The antibody Fv described here covered a surface of Protein RibT where a helix met several strands and their neighboring loops. Nonpolar side chains lay in the middle of this patch, with charged ones around the rim.

Target sequence: MLIRYKKSYEKIAMGLLSFVPSEKEIKVLLQTIRKYEEDEKWQLFLWKNGDDIIGVVGIHFKNDHEAEIEHISVNPSYRAQGVGRAIILALGTALGEDVRVVPSAAIKSYFENCFREEEKETKD

Starting Fv: VH: QVQLKQSGAELVRPGASVKLSCKASGYTFTSFEMNWLKKRPGQGLEWIARIYLGTGKLYYNENFKDKATLTAEKSSSNVYMQLSSLTSEDSAVYFCARYPIVPLRFYNPDYHVWGTGTTVTVSS VL: DIVMTQSQKFMSTSGGDRVSITCKTSQNVFFNLAWFQQKPGQSPKLLIYSADDRATGVSDRFTGSGSGTEFIFTISYAQSEDLADYFCHQSLSTPLTFGAGTKLELK

Predicted complex (target, then binder):
């Protein structure tokens, strides 16, 4: 389930973001989370599975019609279960029909792999 | 400061048509969607239709597709709604409301603006 | 169509009390929910957007919470100027839909 980031989730959100290569340094990670807290064009969401928060996705609105995924991470224990794809699809639905969701350059590989896995999984 | 000024009250006969206007000021006309809504005493608001001011694309509530026609005039910053084949059930206050193209949930709520309302009375 | 249900049509306050209004949606609207106040003869006024964000200039006595299909609007300390109709609104998909409203009255 896709939920909005709140300050009360800061610790778990930072933990998930720290798996993103650009966010490994604590100083960078703190700057990132602050940006999501203070700039309305930067929005952070969490993926809840039951009572557990197992994923994070961050977007940057480039304009009124385009949201660029800047960060995405899934708890390692939940990887290879289609969670990344589920997050991206839910994000696209939650933003409405007038907003296109696109990957940033840093996320492009991850994004494409999610769709490649979708093609393989449709055989199951 | 954004303002939506609506045309004055209308007293009309059954079977007639009426054209309501909504004039926008204080913003770039093409960056928003304009919605029309109906409010009858003792009932909730009903969404009638919207127009995307940049593209001219129209969406109608199925219940109003044969009742209402939206048009826009960019040069005067006006949006119009024509109501046809009026009956007593069309007696209501009609509002225009500007919504940001990106859903309100992610942008400054000051972009979400309501007009003053136009009372239409259909007398038998 | 996404059906917006406010189970309480009327609520009473004697002033200074906490008032909570529930909105249920027939489909997941995520956080695409707003709360409006409307007084007689006036246009609706946006109080809460994105389920829990206050609009500019809105008192911190007004709060919103919830996500998905269940949402709560709360007035922490009701005052006489808060006597009005309150309704939820979803902006996720067309047709845009509204709750029938909850009228807050003086006890």
């Amino acid at each position: 389930m896709l939920i909005r980031y709140k300050k009360s989730y800061e610790k778990i959100a930072m933990g998930l973001l720290s798996f993103v290569p650009s966010e490994k340094e604590i100083k960078v990670l703190l700057q990132t989370i602050r940006k999501y807290e203070e700039d309305e064009k930067w929005q952070l969401f969490l993926w809840k599975n039951g009572d557990d928060i197992i994923g994070v996705v961050g977007i940057h609105f480039k304009n009124d019609h385009e949201a660029e995924i800047e960060h995405i991470s899934v708890n390692p224990s939940y990887r290879a279960q289609g969670v990344g794809r589920a997050i991206i699809l839910a994000l696209g639905t939650a933003l409405g029909e007038d907003v296109r969701v696109v990957p940033s350059a840093a996320i492009k590989s991850y994004f494409e792999n999610c769709f490649r896995e979708e093609e393989k999984e449709t055989k199951d | 400061q954004v303002q939506l000024k609506q045309s004055g009250a209308e007293l009309v006969r059954p079977g007639a048509s009426v054209k309501l206007s909504c004039k926008a000021s204080g913003y770039t006309f093409t960056s928003f969607e304009m919605n029309w809504l109906k409010k009858r005493p003792g009932q909730g608001l009903e969404w009638i239709a919207r127009i995307y001011l940049g593209t001219g694309k129209l969406y109608y509530n199925e219940n109003f597709k044969d009742k209402a026609t939206l048009t826009a005039e960019k040069s005067s910053s006006n949006v119009y709604m024509q109501l046809s084949s009026l009956t007593s059930e069309d007696s209501a206050v009609y509002f225009c409301a500007r919504y940001p193209i990106v859903p309100l949930r992610f942008y400054n709520p000051d972009y979400h603006v309501w007009g003053t309302g136009t009372t239409v009375t259909v007398s038998s | 169509d996404i059906v917006m249900t406010q189970s309480q049509k009327f609520m009473s306050t004697s002033g200074g009390d906490r008032v909570s209004i529930t909105c249920k949606t027939s489909q997941n609207v995520f956080f695409n929910l707003a709360w409006f106040q409307q007084k007689p003869g006036q246009s609706p006024k946006l109080l809460i957007y994105s389920a829990d964000d206050r609009a500019t200039g809105v008192s911190d006595r007004f709060t919103g919470s919830g996500s998905g299909t269940e949402f709560i609007f709360t007035i922490s300390y009701a005052q006489s100027e808060d006597l009005a109709d309150y309704f939820c609104h979803q902006s996720l998909s067309t047709p845009l839909t509204f709750g029938a409203g909850t009228k807050l009255e003086l006890k």

All structures and outcomes were computed predictions, and none was measured in a laboratory. Numbering is sequential along each chain and follows no antibody scheme. Binder residues are marked heavy-chain or light-chain, and the rest belong to RibT. Each variant was made from, and compared with, the best design so far, the incumbent.

The first variant, with leucine in place of both heavy-chain Arg50 and light-chain Phe31, ranked far lower. The arginine had formed a salt bridge with target Glu97, and the phenylalanine had rested against Arg4, Phe45 and Ala94. No reliable pose emerged, and the effects of losing the charge and the ring could not be separated.

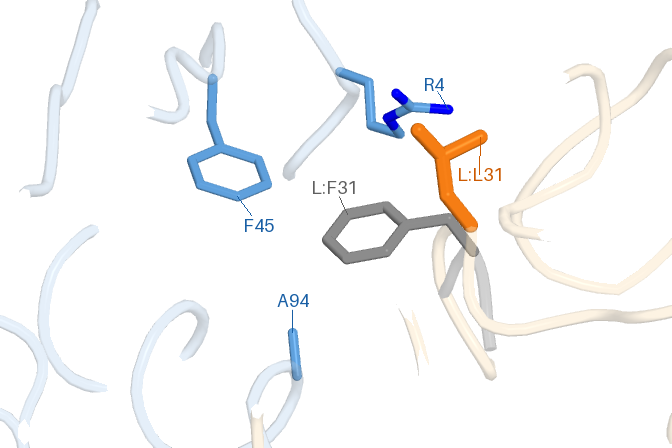
Leucine (orange) in place of light-chain Phe31 (gray), laid onto the earlier pose, with target Arg4, Phe45 and Ala94 in blue. These views use one predicted model apiece and draw its polar contacts as dashes; the text goes by what most predictions agree on, which may be fewer bonds.

Leucine in place of heavy-chain Arg105, in CDR-H3, was inferior by the score. Arginine had only grazed target Leu95, and leucine found no lasting partner. Heavy-chain Arg50 also lost its salt bridge to Glu97, and heavy-chain Tyr52 its packing against Asp98, suggesting an indirect effect.

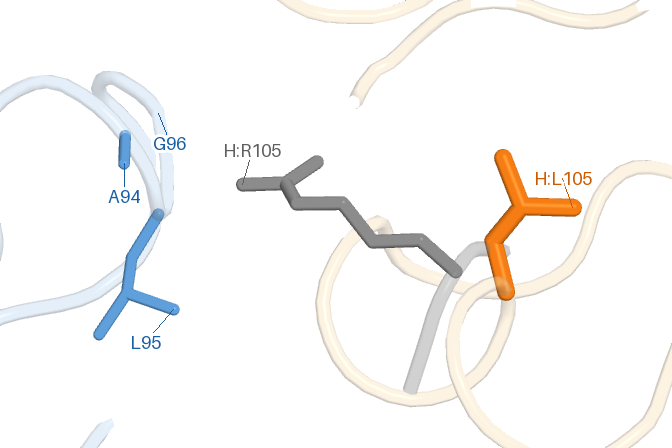
Leucine in place of heavy-chain Arg105, near target Ala94, Leu95 and Gly96.

With asparagine in place of light-chain Leu92, in CDR-L3, the design ranked far lower. Leucine had lain against Ala94 on the target helix, whereas the variant could not be placed with confidence. A polar amide was probably a poor partner for alanine's methyl group.

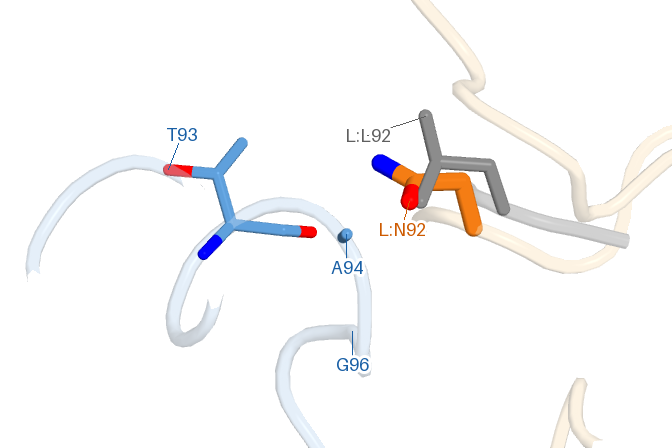
Asparagine in place of light-chain Leu92, near target Thr93, Ala94 and Gly96.

Serine in place of heavy-chain Arg105 ranked lower, and its pose was uncertain. A small polar residue thus did not substitute for arginine either, although the faint original contact with target Leu95 hardly explained why.

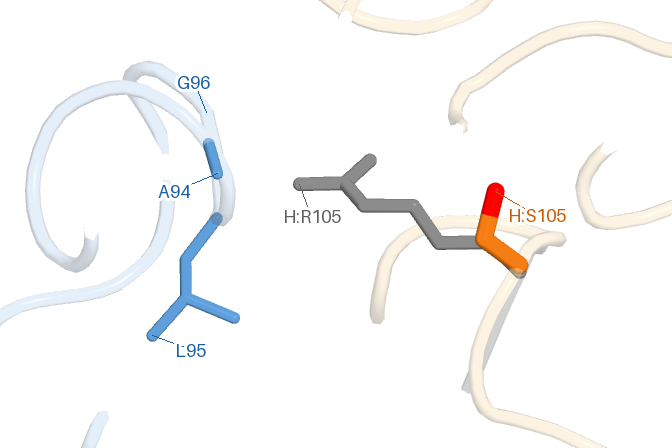
Serine in place of heavy-chain Arg105, beside target Ala94, Leu95 and Gly96.

Tryptophan in place of heavy-chain Tyr107, in CDR-H3, was superior by the score and became the incumbent. Where tyrosine had brushed target Glu40, the larger indole packed against it. That added surface may have outweighed two losses, the salt bridge from heavy-chain Arg50 to Glu97 and the packing of heavy-chain Tyr52 against Asp98.

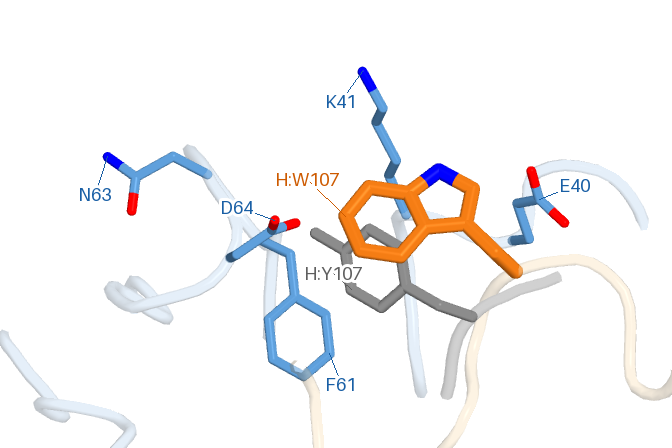
Tryptophan in place of heavy-chain Tyr107, with target Glu40, Lys41, Phe61 and Asp64.

Next door, asparagine in place of heavy-chain Phe106 ranked higher and was carried forward. The phenylalanine by then only skimmed target Gln43 and Phe61, and asparagine held no steady contact. The gains came from its neighbors: heavy-chain Arg105 settled against Asp64, and heavy-chain Trp107 against Phe61 and Leu95. Removing an underused ring plausibly let the tryptophan reach the nonpolar center.

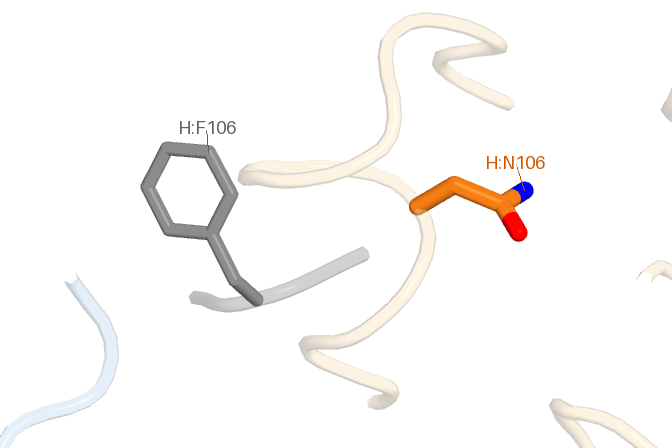
Asparagine in place of heavy-chain Phe106, with the old binder laid onto the new pose and no target residue near enough to draw.

Glutamate in place of light-chain Ala51 ranked about level with the incumbent and was not kept. Neither side chain at this CDR-L2 position engaged the target steadily, so the new charge apparently had little to act on.

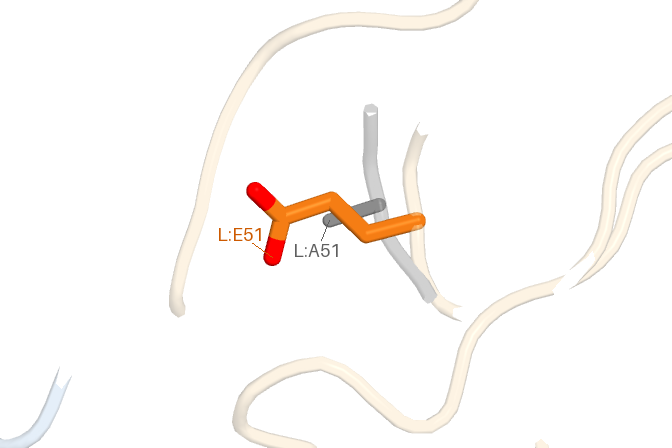
Glutamate in place of light-chain Ala51, with no target residue within drawing range.

Arginine in place of heavy-chain Trp107 left the ranking essentially unchanged, and the incumbent stayed. Tryptophan had packed against target Gln43, Phe45, Phe61 and Leu95. In a shifted pose, arginine lay along Glu40 and Gln43 and hydrogen-bonded to the backbone of Glu37, Asp39 and Trp42. Heavy-chain Tyr52 and Tyr59 gained hydrogen bonds to target Asp98, while heavy-chain Pro103 left Leu95 and Val99. New polar contacts seemed to balance the lost packing.

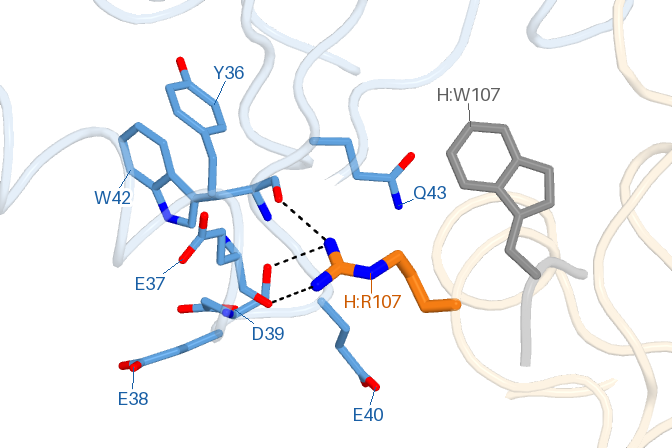
Arginine in place of heavy-chain Trp107, with the old binder laid onto the new pose, near target Glu37, Asp39, Glu40, Trp42 and Gln43.

A variant combining leucine in place of heavy-chain Arg105 with aspartate in place of heavy-chain Asn108 was far inferior by the score. Arginine's salt bridge to target Asp64 gave way to glancing contacts with Glu40 and Asp64, and the aspartate lacked asparagine's light touch on Glu40. The pose moved, and heavy-chain Leu104 lost its packing against Glu40 and Lys41. A more negative loop may have suited this acidic edge poorly, though the variant isolated neither mutation.

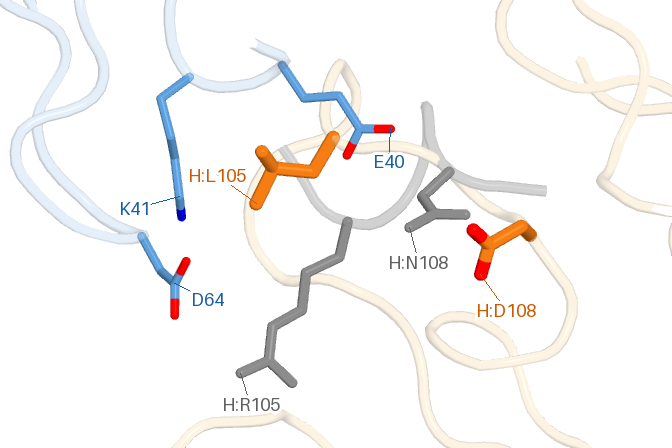
Leucine and aspartate in place of heavy-chain Arg105 and Asn108, near target Glu40, Lys41 and Asp64.

Leucine in place of heavy-chain Ile101, together with valine in place of heavy-chain Leu104, ranked far lower. The new leucine packed against target Asp64, where isoleucine had just reached Asp98. The shorter valine, however, traded packing against Glu40, Lys41 and Phe61 for marginal contact with Arg4, Glu40 and Gln43. The pose shifted and heavy-chain Arg105 lost its salt bridge, and new hydrogen bonds to Asp98 apparently did not compensate.

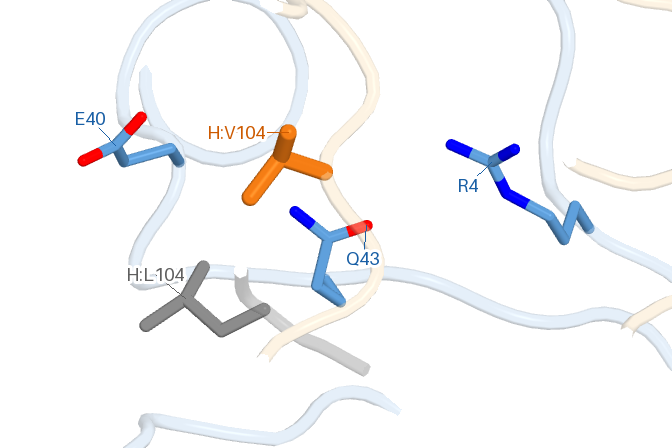
Valine in place of heavy-chain Leu104, with the old binder laid onto the new pose, near target Arg4, Glu40 and Gln43.

With asparagine in place of heavy-chain Leu104 and serine in place of light-chain Phe30, the design was far inferior by the score. Of leucine's contacts, asparagine kept only a trace at target Glu40. Serine retained phenylalanine's packing against Ala94 but not Thr93. Heavy-chain Arg105 also lost its bridge to Asp64, and light-chain Leu92 its packing against Ala94. Both mutations removed nonpolar surface, and either could have been responsible.

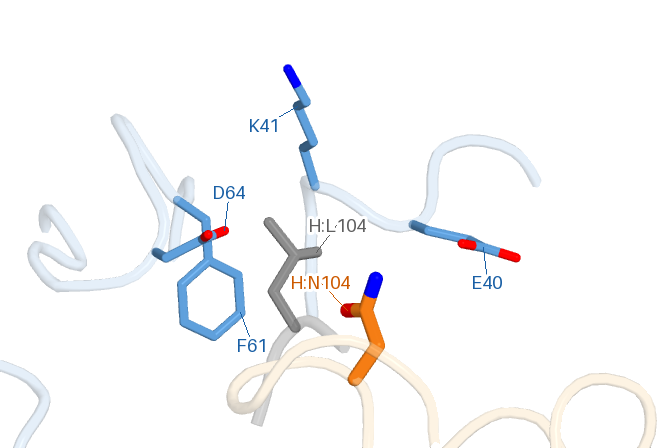
Asparagine in place of heavy-chain Leu104, with target Glu40, Lys41, Phe61 and Asp64.

Arginine in place of heavy-chain Tyr111 ranked lower. Tyrosine had made no stable contact, while arginine formed a salt bridge with target Glu40. Other contacts appeared too, but heavy-chain Val102 and Arg105 stopped packing against target Asp64, and heavy-chain Leu104 against Lys41. The ion pair seemingly came at the expense of the fit of CDR-H3.

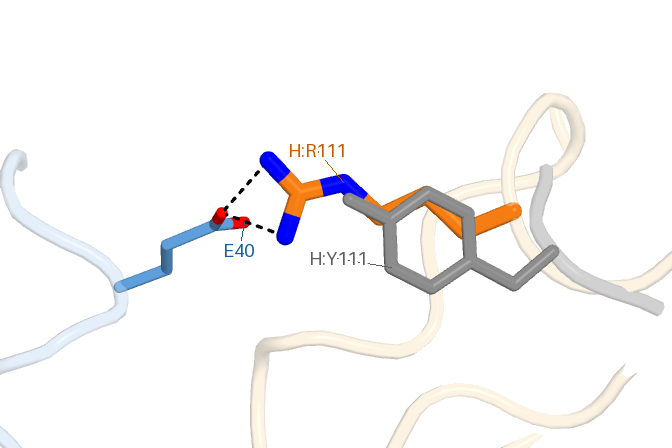
Arginine in place of heavy-chain Tyr111, beside target Glu40.

Leucine in place of heavy-chain Arg105, now tried alone on this incumbent, ranked far lower. It removed the charge that paired with target Asp64, and no dependable pose resulted. The penalty exceeded that in the starting design, probably because the arginine had since acquired its salt bridge.

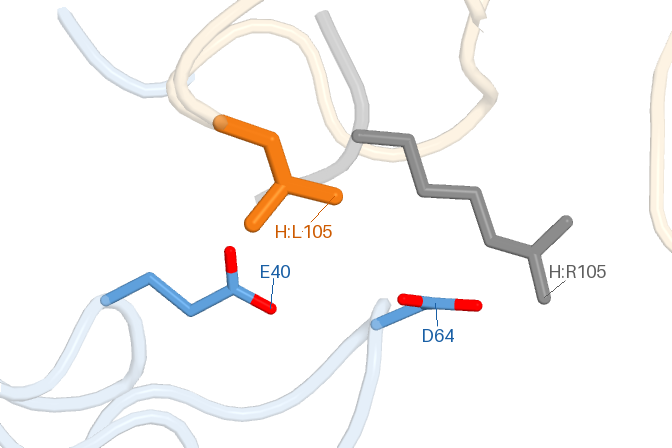
Leucine in place of heavy-chain Arg105, laid onto the earlier pose, near target Glu40 and Asp64.

Threonine in place of heavy-chain Trp107 proved inferior by the score. The indole's contacts with target Gln43, Phe45, Phe61 and Leu95 were replaced by a slight touch on Glu40, and the pose shifted. Threonine was presumably too short to offer either tryptophan's packing or arginine's backbone hydrogen bonds.

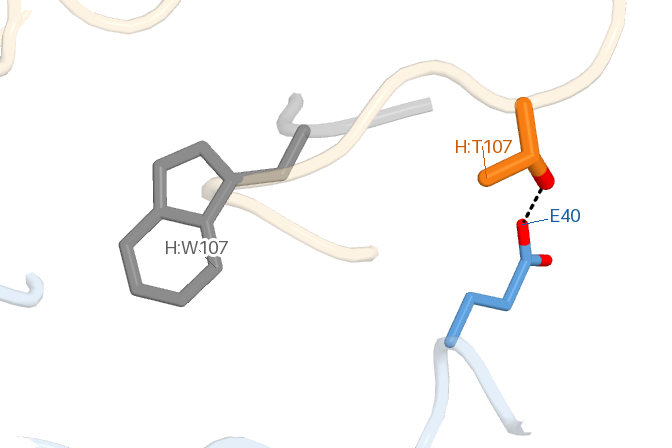
Threonine in place of heavy-chain Trp107, with the old binder laid onto the new pose, near target Glu40.

The variant with glutamine in place of light-chain Phe30, in CDR-L1, ranked far lower. Both side chains lay against target Thr93 and Ala94, so the local contacts did not explain the drop. A flat ring may have covered the helix better than a flexible amide. Farther away, heavy-chain Leu104 lost packing against Lys41, and heavy-chain Arg105 against Asp64.

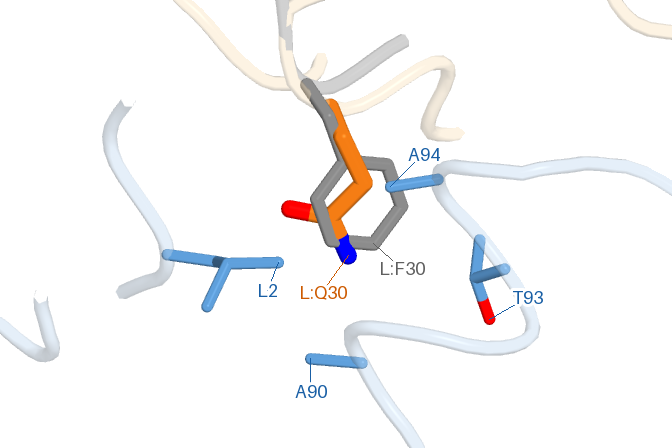
Glutamine in place of light-chain Phe30, with target Leu2, Ala90, Thr93 and Ala94.

Asparagine in place of light-chain Ser50, paired with glutamate in place of light-chain Asp53, was superior by the score, and both CDR-L2 mutations were kept. Asparagine preserved serine's packing against target Arg4 but not its hydrogen bond. Glutamate maintained the salt bridges to Arg4 and Lys6, and heavy-chain Trp107 gained packing against Arg4. The longer acid may have let that arginine lie against the indole, but neither mutation was tested alone.

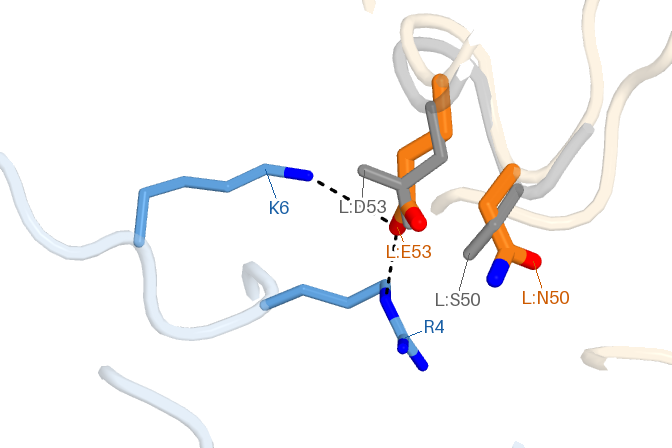
Asparagine and glutamate in place of light-chain Ser50 and Asp53, with target Arg4 and Lys6.

That variant was the best overall, ranking far higher than the start, with a confidently predicted interface. It carried heavy-chain Asn106 and Trp107 and light-chain Asn50 and Glu53.

Final Fv: VH: QVQLKQSGAELVRPGASVKLSCKASGYTFTSFEMNWLKKRPGQGLEWIARIYLGTGKLYYNENFKDKATLTAEKSSSNVYMQLSSLTSEDSAVYFCARYPIVPLRNWNPDYHVWGTGTTVTVSS VL: DIVMTQSQKFMSTSGGDRVSITCKTSQNVFFNLAWFQQKPGQSPKLLIYNADERATGVSDRFTGSGSGTEFIFTISYAQSEDLADYFCHQSLSTPLTFGAGTKLELK

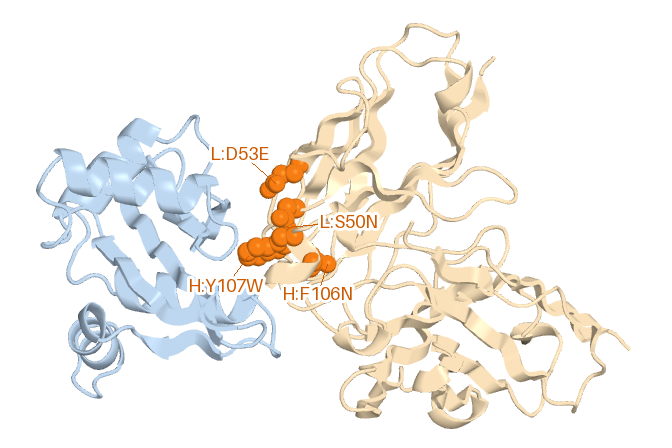
The final complex, with RibT pale blue, the Fv pale orange and side chains that differ from the start as orange spheres.

Overall, the predictions favored nonpolar cover for the center of this surface and complementary charges at its rim. Heavy-chain position 107 needed a large side chain: tryptophan spanned target Phe45, Phe61 and Leu95, while arginine did about as well through different contacts. Beside the tryptophan, asparagine was preferred to phenylalanine at heavy-chain position 106. Heavy-chain Pro103 and Leu104 added packing around target Phe61. The helix was covered by nonpolar light-chain Phe30, Phe31 and Leu92, with light-chain Asn32 hydrogen-bonded to the backbone of target Ala94. At the rim, the favored design paired heavy-chain Arg105 with target Asp64, and acids at light-chain positions 52 and 53 with the basic patch of Arg4 and Lys6. The predictions argued against polar replacements at light-chain positions 30 and 92, a small residue at heavy-chain position 107, removal of heavy-chain Arg105, and a new salt bridge gained at the cost of CDR-H3 packing.